# Designing a minibinder for a bacterial glutathione S-transferase

An arginine stands out on this site of a bacterial glutathione S-transferase, its positive charge beside a helical patch of leucine, isoleucine and phenylalanine. The binder has 82 residues and three helices.

Target sequence: MIDLYAAATSNGMRARIALEECGLAYKLHPVDLAKGEHRTAAFLAMNPNGQIPVIVDHEGPGGRPLTLSQSSAILLYCAEKSGKFLPKDPAARPAVLQALMNASTDVTPLFGAYFIAASAKEPHAPTVQLFKDRVRGLFQVWDAALAKRKYCAGDEVTVADFSLYAGYARIKGAVPDMLEGLPNVARWAGEMAARPAIQRATTF

Starting binder: SEEQALQRIAFYEKIERFALRELYLDYLRLKRKLDDEKEKKKAKEQYEEQVKDAKEYYERIIEKVKNGDDDDDDDFDFDFFQ

The two are predicted to dock like this:
């Protein structure tokens, strides 16, 4: 049994996708960010950075409890624990890790910067547009890659697809014009959205 | 709270550095495509104006946070940076 502390953000969704797709039993503990529940002493004891998501696996490595933050670490942890969505062949693993890191460390922080800049009471329009163009540029690179392969790292769904899809879904809901005219991204996203585990993970 | 304000200042400083780096890279990409020295000089002047404008904006918004004047932060999605 795993406890998941999350909110309806791309990072929270990423962790929930990990648990649902990997078939790991979990209990969702919604964290109300507006009420500051991520800033309580109890939450900070689990993650001193005060950031969701956090999991507690009561049957972690060596049968010991594990508390783990960082949504991409949670993706990798769930894949290793379940034996799913991360190739067993060591020769195939670097491509998956590269795609995962591009989705998690390029797309996610850049969209975060866009969101903060755009959410200011009096936004700096040039900075907002700059970040918007950069996020779109990253998805244009993904679109070209997805013209050549079915999924982010090849012919099979991996943790990289879960990370990118969480970002995609947030962007699609908030700023859909960033994703216009990207047919291979749209095809890939439709395939991901049709997965029952993803459908369950997107209901908070 | 003071801790919330410090966290917000750190986020805005990070965003500013990110924006300034991207402006510089845009300038370099544009400069590489230009053959004419007059056009290169115009591109540099536009870049310098963009940098000045962004710096002034972020200095102002950070000063507002330091003084307790900023009300933009309540729905901030801190999770984007994990």
């Amino acid at each position: 049994m795993i406890d998941l502390y999350a909110a309806a953000t791309s990072n929270g969704m990423r962790a929930r996708i990990a648990l649902e797709e990997c078939g790991l039993a979990y209990k969702l503990h919604p964290v109300d960010l507006a009420k500051g529940e991520h800033r309580t002493a109890a939450f900070l004891a689990m993650n001193p950075n005060g950031q969701i998501p956090v999991i507690v696996d009561h049957e972690g490595p060596g049968g010991r409890p594990l508390t783990l933050s960082q949504s991409s670490a949670i993706l990798l942890y769930c894949a290793e624990k379940s034996g799913k969505f991360l190739p067993k062949d060591p020769a195939a693993r670097p491509a998956v890790l590269q795609a995962l890191m591009n989705a998690s460390t390029d797309v996610t922080p850049l969209f975060g910067a866009y969101f903060i800049a755009a959410s200011a009471k009096e936004p700096h329009a040039p900075t907002v547009q700059l970040f918007k163009d950069r996020v779109r540029g990253l998805f244009q690179v993904w679109d070209a890659a997805l013209a050549k392969r079915k999924y982010c790292a090849g012919d099979e769904v991996t943790v990289a697809d879960f990370s990118l899809y969480a970002g995609y879904a947030r962007i699609k809901g908030a700023v859909p014009d960033m994703l216009e005219g990207l047919p291979n991204v749209a095809r890939w996203a439709g395939e991901m959205a049709a997965r029952p585990a993803i459908q369950r993970a997107t209901t908070f | 709270s003071e801790e919330q304000a410090l966290q917000r200042i750190a986020f805005y400083e990070k965003i500013e550095r990110f924006a300034l780096r991207e402006l510089y890279l845009d300038y370099l990409r544009l400069k590489r495509k230009l053959d004419d020295e007059k056009e290169k000089k115009k591109a540099k002047e536009q870049y310098e104006e963009q940098v000045k404008d962004a710096k002034e904006y972020y200095e102002r918004i950070i000063e507002k946070v330091k003084n307790g004047d900023d009300d933009d932060d309540d729905d901030f999605d801190f999770d984007f940076f994990q």

All structures and outcomes here are computed, with no laboratory measurement behind them. Each trial changes the reference, meaning the best design so far. Target residues are marked as such; all others are the binder's.

## Trial 1: D26->T, D79->N, F81->L

Is this variant a downgrade from the reference?

Prediction: No, essentially a lateral move. Position 26, in helix 1, gives up its salt bridge with target R134. In helix 3, N79 leaves target T9 to hydrogen-bond with target H38, while L81 keeps target I116 and trades target G112 for F115. Gains and losses may cancel.

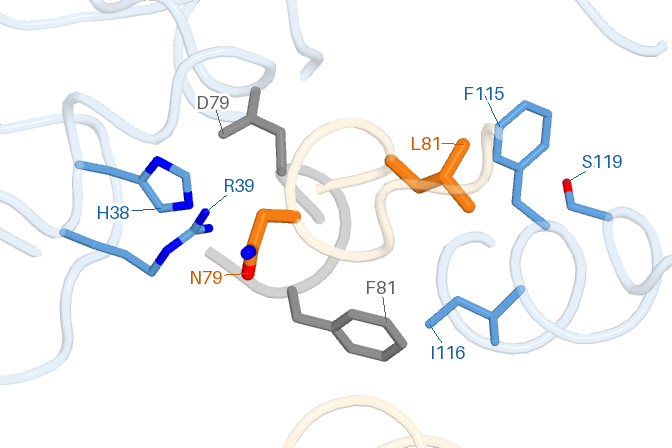
D79->N and F81->L near target H38, F115 and I116, with the old binder overlaid on the new pose (old side chains gray, new orange, target blue). Only one of the repeated predictions is pictured each time, with dashes for its possible hydrogen bonds; the text goes by what most predictions agree on, which may be fewer bonds.

## Trial 2: A54->N

Does this change strengthen predicted binding?

Prediction: No, it stays about the same. In helix 2, A54 only grazes target H124 and T127. Asparagine adds a hydrogen bond to the latter, perhaps merely replacing one with water.

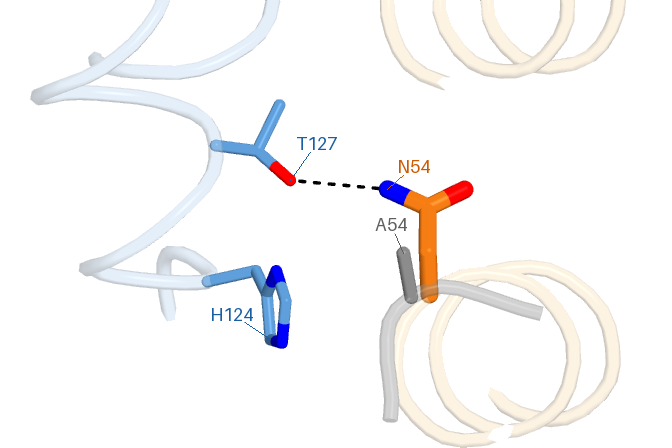
A54->N beside target H124 and T127.

## Trial 3: I61->W

Would this variant outcompete the reference?

Prediction: No, it would plausibly lose by a wide margin. I61, in helix 2, just brushes target A120, and the variant has no reliable pose. Tryptophan may be too bulky here.

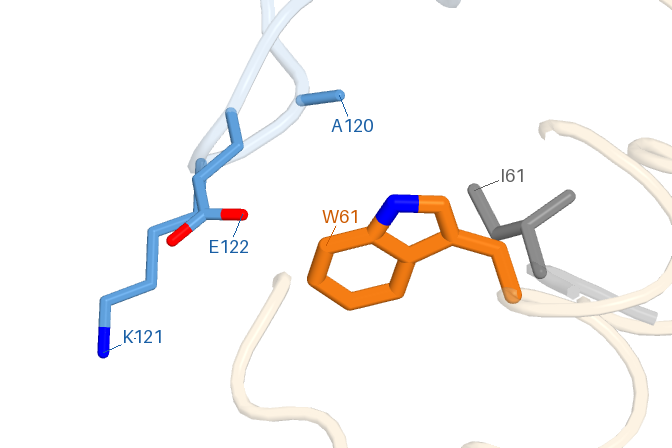
I61->W near target A120, K121 and E122.

## Trial 4: D53->E, Y58->D, Q82->I

Quick check: gain, loss or wash?

Prediction: A large loss. In the reference, helix 2 residues D53 and Y58 hydrogen-bond to target H124 and rest on target T127, respectively; terminal Q82 makes only glancing contacts. Losing the aromatic ring may hurt, but without a dependable pose the cause stays open.

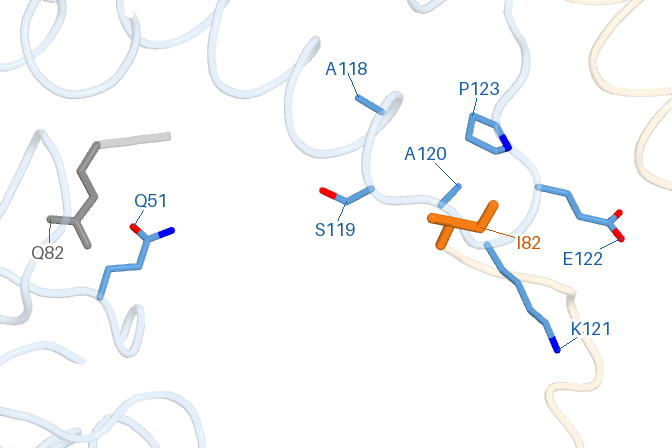
Q82->I with target Q51 and A118 through P123, the variant overlaid on the earlier pose.

## Trial 5: D26->Y, A54->I, D79->R

Should this count as a downgrade?

Prediction: No, it holds level. Y26 loses the bridge to target R134, I54 still only skims the target, and R79 moves from target T9 to L33 and H38. That bridge again looks dispensable.

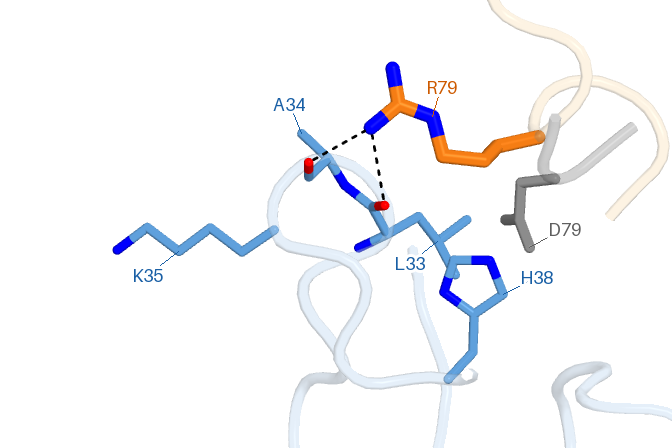
D79->R near target L33 and H38, the old binder overlaid on the new pose.

## Trial 6: Y12->H, D26->E, I61->L

Is binding expected to tighten?

Prediction: No, it barely moves. Y12, in helix 1, and I61 give up faint contacts with target I116 and A120. E26 keeps its negative charge but loses the bridge to target R134. Leucine, close to isoleucine in size, appears acceptable at 61.

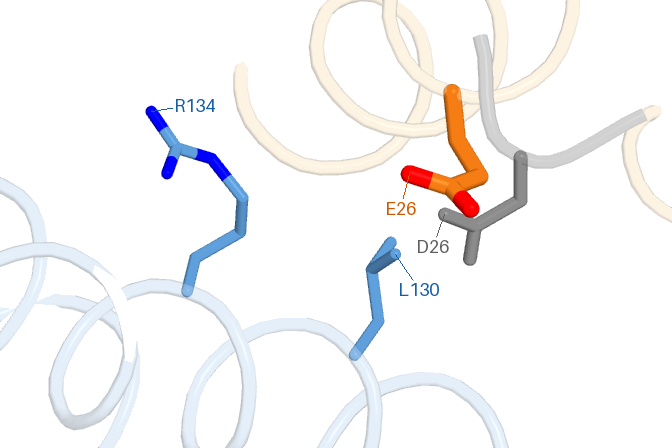
D26->E near target L130 and R134.

## Trial 7: Y58->H

Would this variant beat the reference to the target?

Prediction: No, it would plausibly lose. Tyrosine lies against target T127, which histidine scarcely reaches. The smaller, more polar ring probably covers this surface less well, despite a new salt bridge between K64 and target E122.

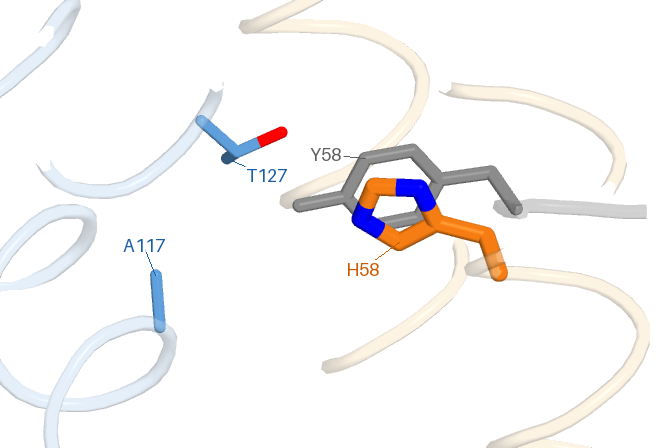
Y58->H near target A117 and T127.

## Trial 8: D77->N

Gain, loss or wash?

Prediction: A wash. D77, in helix 3, has no stable target contact, and asparagine only brushes target L33. Removing an unpaired charge seems to matter little.

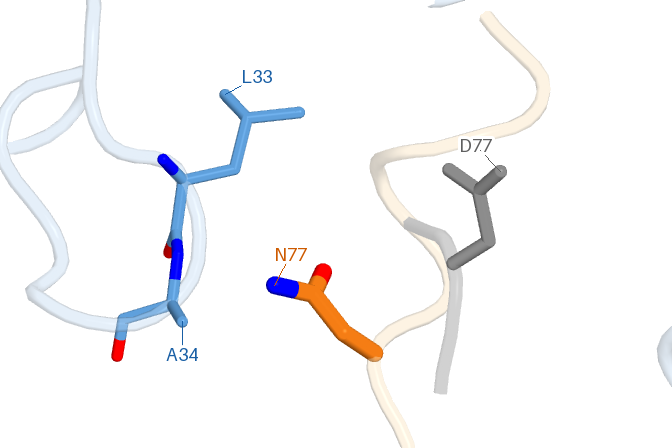
D77->N near target L33 and A34, the old binder overlaid on the new pose.

## Trial 9: E22->S, Y57->R, D77->E

Is this a step down from the reference?

Prediction: Yes, a steep one, with no trustworthy pose. In the reference, E22 of helix 1 lies against target L130 and forms a salt bridge with target R134. Y57 of helix 2 covers target P123 and H124 and hydrogen-bonds to the target E122 backbone. Either loss could be responsible; D77 has no steady contact to lose.

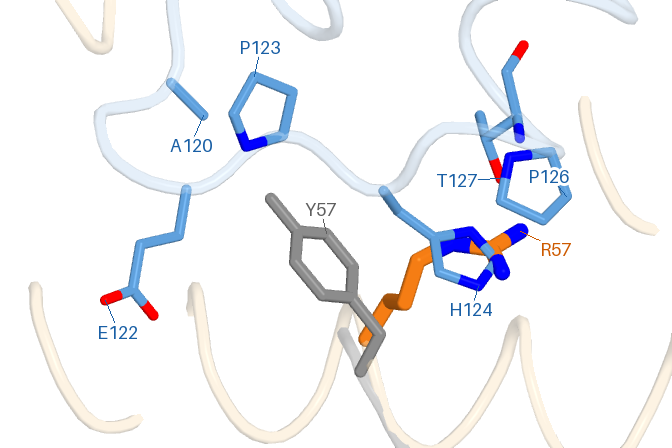
Y57->R near target E122, P123 and H124, the variant overlaid on the earlier pose.

## Trial 10: Q4->L, L23->Y, A54->Q

Do these changes strengthen modelled binding?

Prediction: No, it becomes far weaker, and no convincing pose emerges. In helix 1 of the reference, L23 sits against target L130 and Q4 grazes target R39; A54 is also marginal. Tyrosine might crowd the leucine pairing, though no change is isolated.

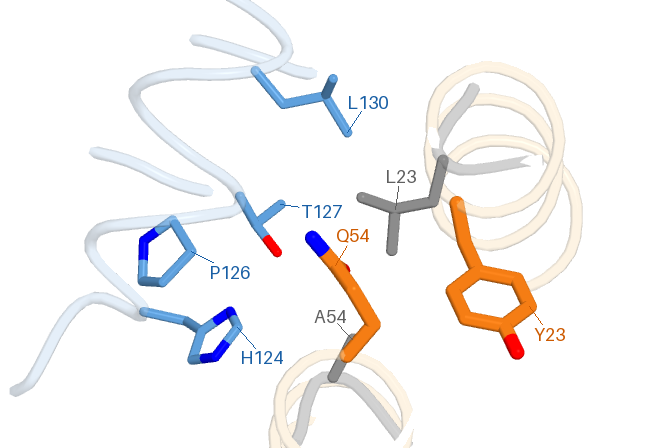
L23->Y and A54->Q near target H124, T127 and L130, the variant overlaid on the earlier pose.

## Trial 11: I15->V

Would this variant outcompete the reference?

Prediction: Yes, plausibly it would. In helix 1, valine keeps isoleucine's contacts with target A113, I116 and F131. Nearby F18 shifts from target L110 to P109, and the Q82 backbone gains a hydrogen bond to target N11. One carbon fewer may let the helix settle better. This becomes the reference.

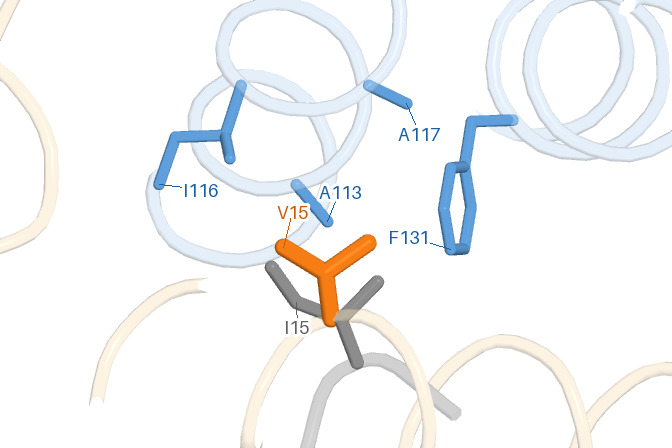
I15->V against target A113, I116 and F131.

## Trial 12: R29->E

Quick check: gain, loss or wash?

Prediction: A wash. R29, in helix 1, puts a positive charge near target R134. Glutamate removes that repulsion but finds no steady partner, suggesting that this position contributes little.

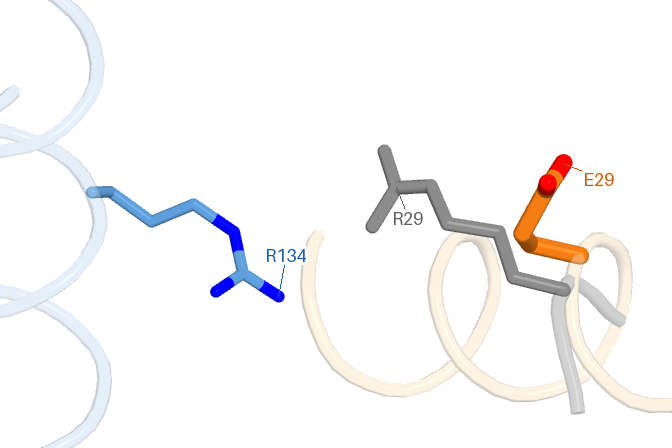
R29->E near target R134.

## Trial 13: Y12->R, R29->N, D53->N

Should this variant be considered a downgrade?

Prediction: Yes, a downgrade. Y12 leans on target I116 in the current reference, whereas arginine hardly touches it. N29 removes the like-charge pairing with target R134, and N53 keeps the hydrogen bond to target H124. Lost hydrophobic packing is a possible cause, but is not tested alone.

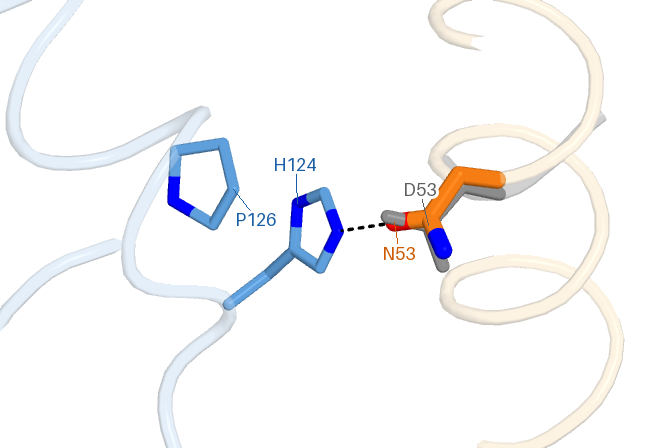
D53->N near target H124 and P126.

## Trial 14: L25->K, D72->E, D77->Y

Does predicted binding grow stronger?

Prediction: Yes, it strengthens. In the current reference, loop residue D72 has no steady contact; the longer glutamate reaches target A120 and K121, hydrogen-bonding to the latter's backbone. D77, by now touching target F115 and bridging to target R170, gives way to a tyrosine against target I116. Position 25, in helix 1, stays off the interface.

F76 and F78 also gain contacts with target F115 and L33. Broader packing may explain the gain, and all three changes enter the reference together.

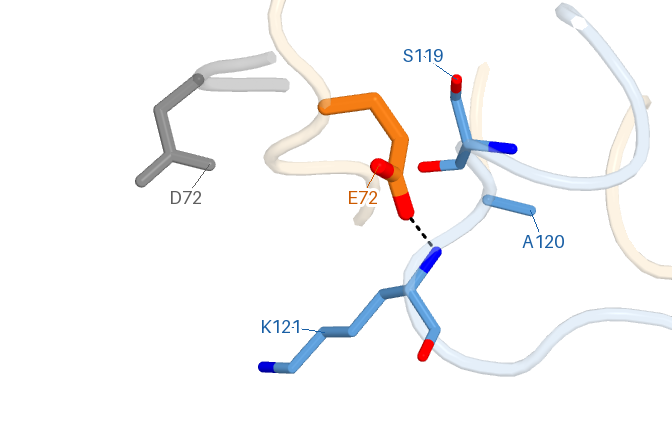
D72->E near target S119, A120 and K121, the old binder overlaid on the new pose.

## Trial 15: A54->V

Would this variant win out over the reference?

Prediction: Plausibly not; they look evenly matched. Like alanine, valine only skims target H124 and T127. F78 gains contact with target H38 while Y58 loses its packing on target T127, possibly an even trade.

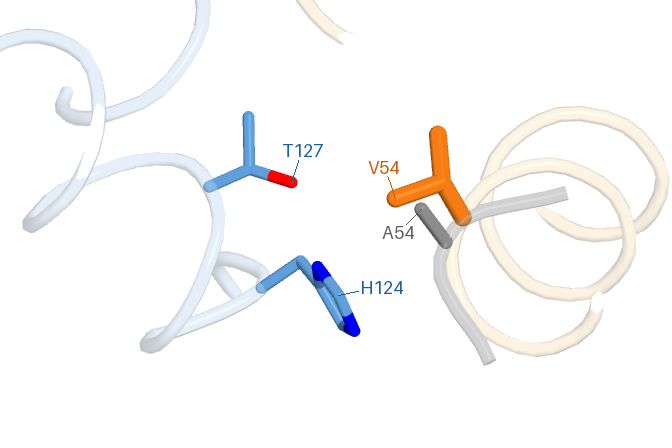
A54->V beside target H124 and T127.

## Trial 16: E22->N, D26->T, A54->V

Gain, loss or wash?

Prediction: A loss. N22 still touches target L130 and hydrogen-bonds to target R134, but both salt bridges to that arginine vanish, and K25 now brings a like charge close. V54 remains marginal. Since T26 and V54 each appear in level trials, suspicion falls on N22, or on removing both acids together.

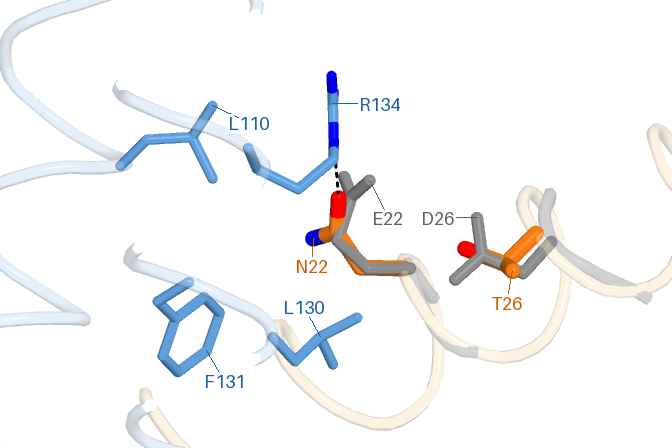
E22->N and D26->T near target L130 and R134.

## Trial 17: F80->D

Is this change a downgrade?

Prediction: No, essentially a lateral move. F80, in helix 3, nestles against target F111, G112, F115 and R170, whereas aspartate only brushes target N11 and T108. F81 gains target A113, but the contacts do not explain why so much packing can go.

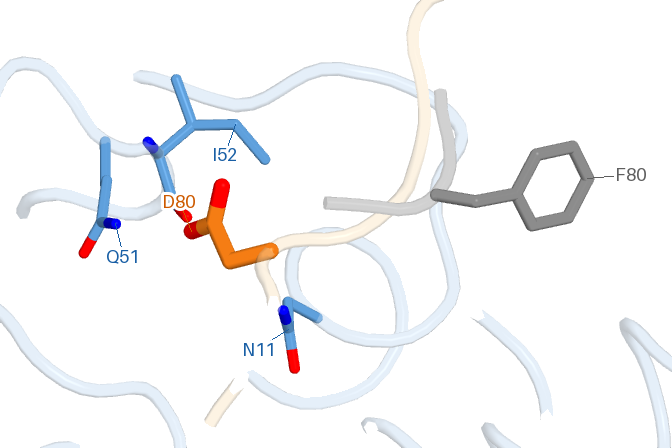
F80->D near target N11, Q51 and I52, the old binder overlaid on the new pose.

## What this target wants

The best design comes from trial 14 and carries I15->V, L25->K, D72->E and D77->Y. It is predicted to bind far better than the start, with a confidently modelled interface.

Final binder: SEEQALQRIAFYEKVERFALRELYKDYLRLKRKLDDEKEKKKAKEQYEEQVKDAKEYYERIIEKVKNGDDDEDDDFYFDFFQ

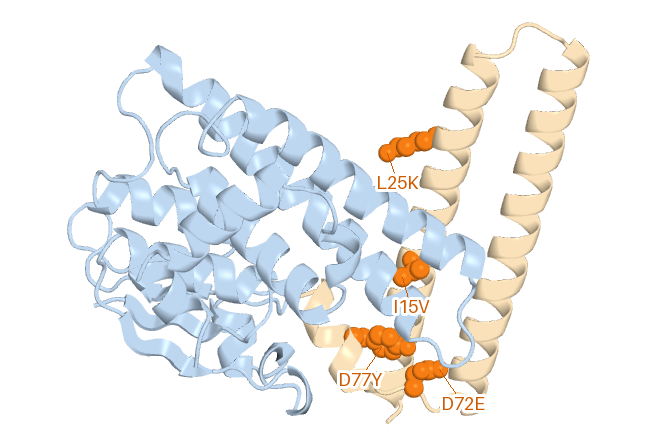
The whole final complex, target pale blue and binder pale orange, with side chains that differ from the start as orange spheres.

The predictions favor hydrophobic cover for target A113, I116 and F131, with a compact valine at 15 flanked by Y12 and F18. They favor an acid at 22 facing target R134, with L23 against target L130, and tyrosines at 57 and 58 along target P123, H124 and T127. E72 reaching target K121 and Y77 on target I116 are favored as a package with K25.

Positions 26, 29, 79 and 80 appear tolerant, and 54 accepts asparagine, valine or isoleucine. The predictions argue against tryptophan at 61 and histidine at 58. On the less certain evidence of combined changes, they also discourage removing the acid at 22, enlarging L23, putting arginine at 12 or 57, or putting aspartate at 58.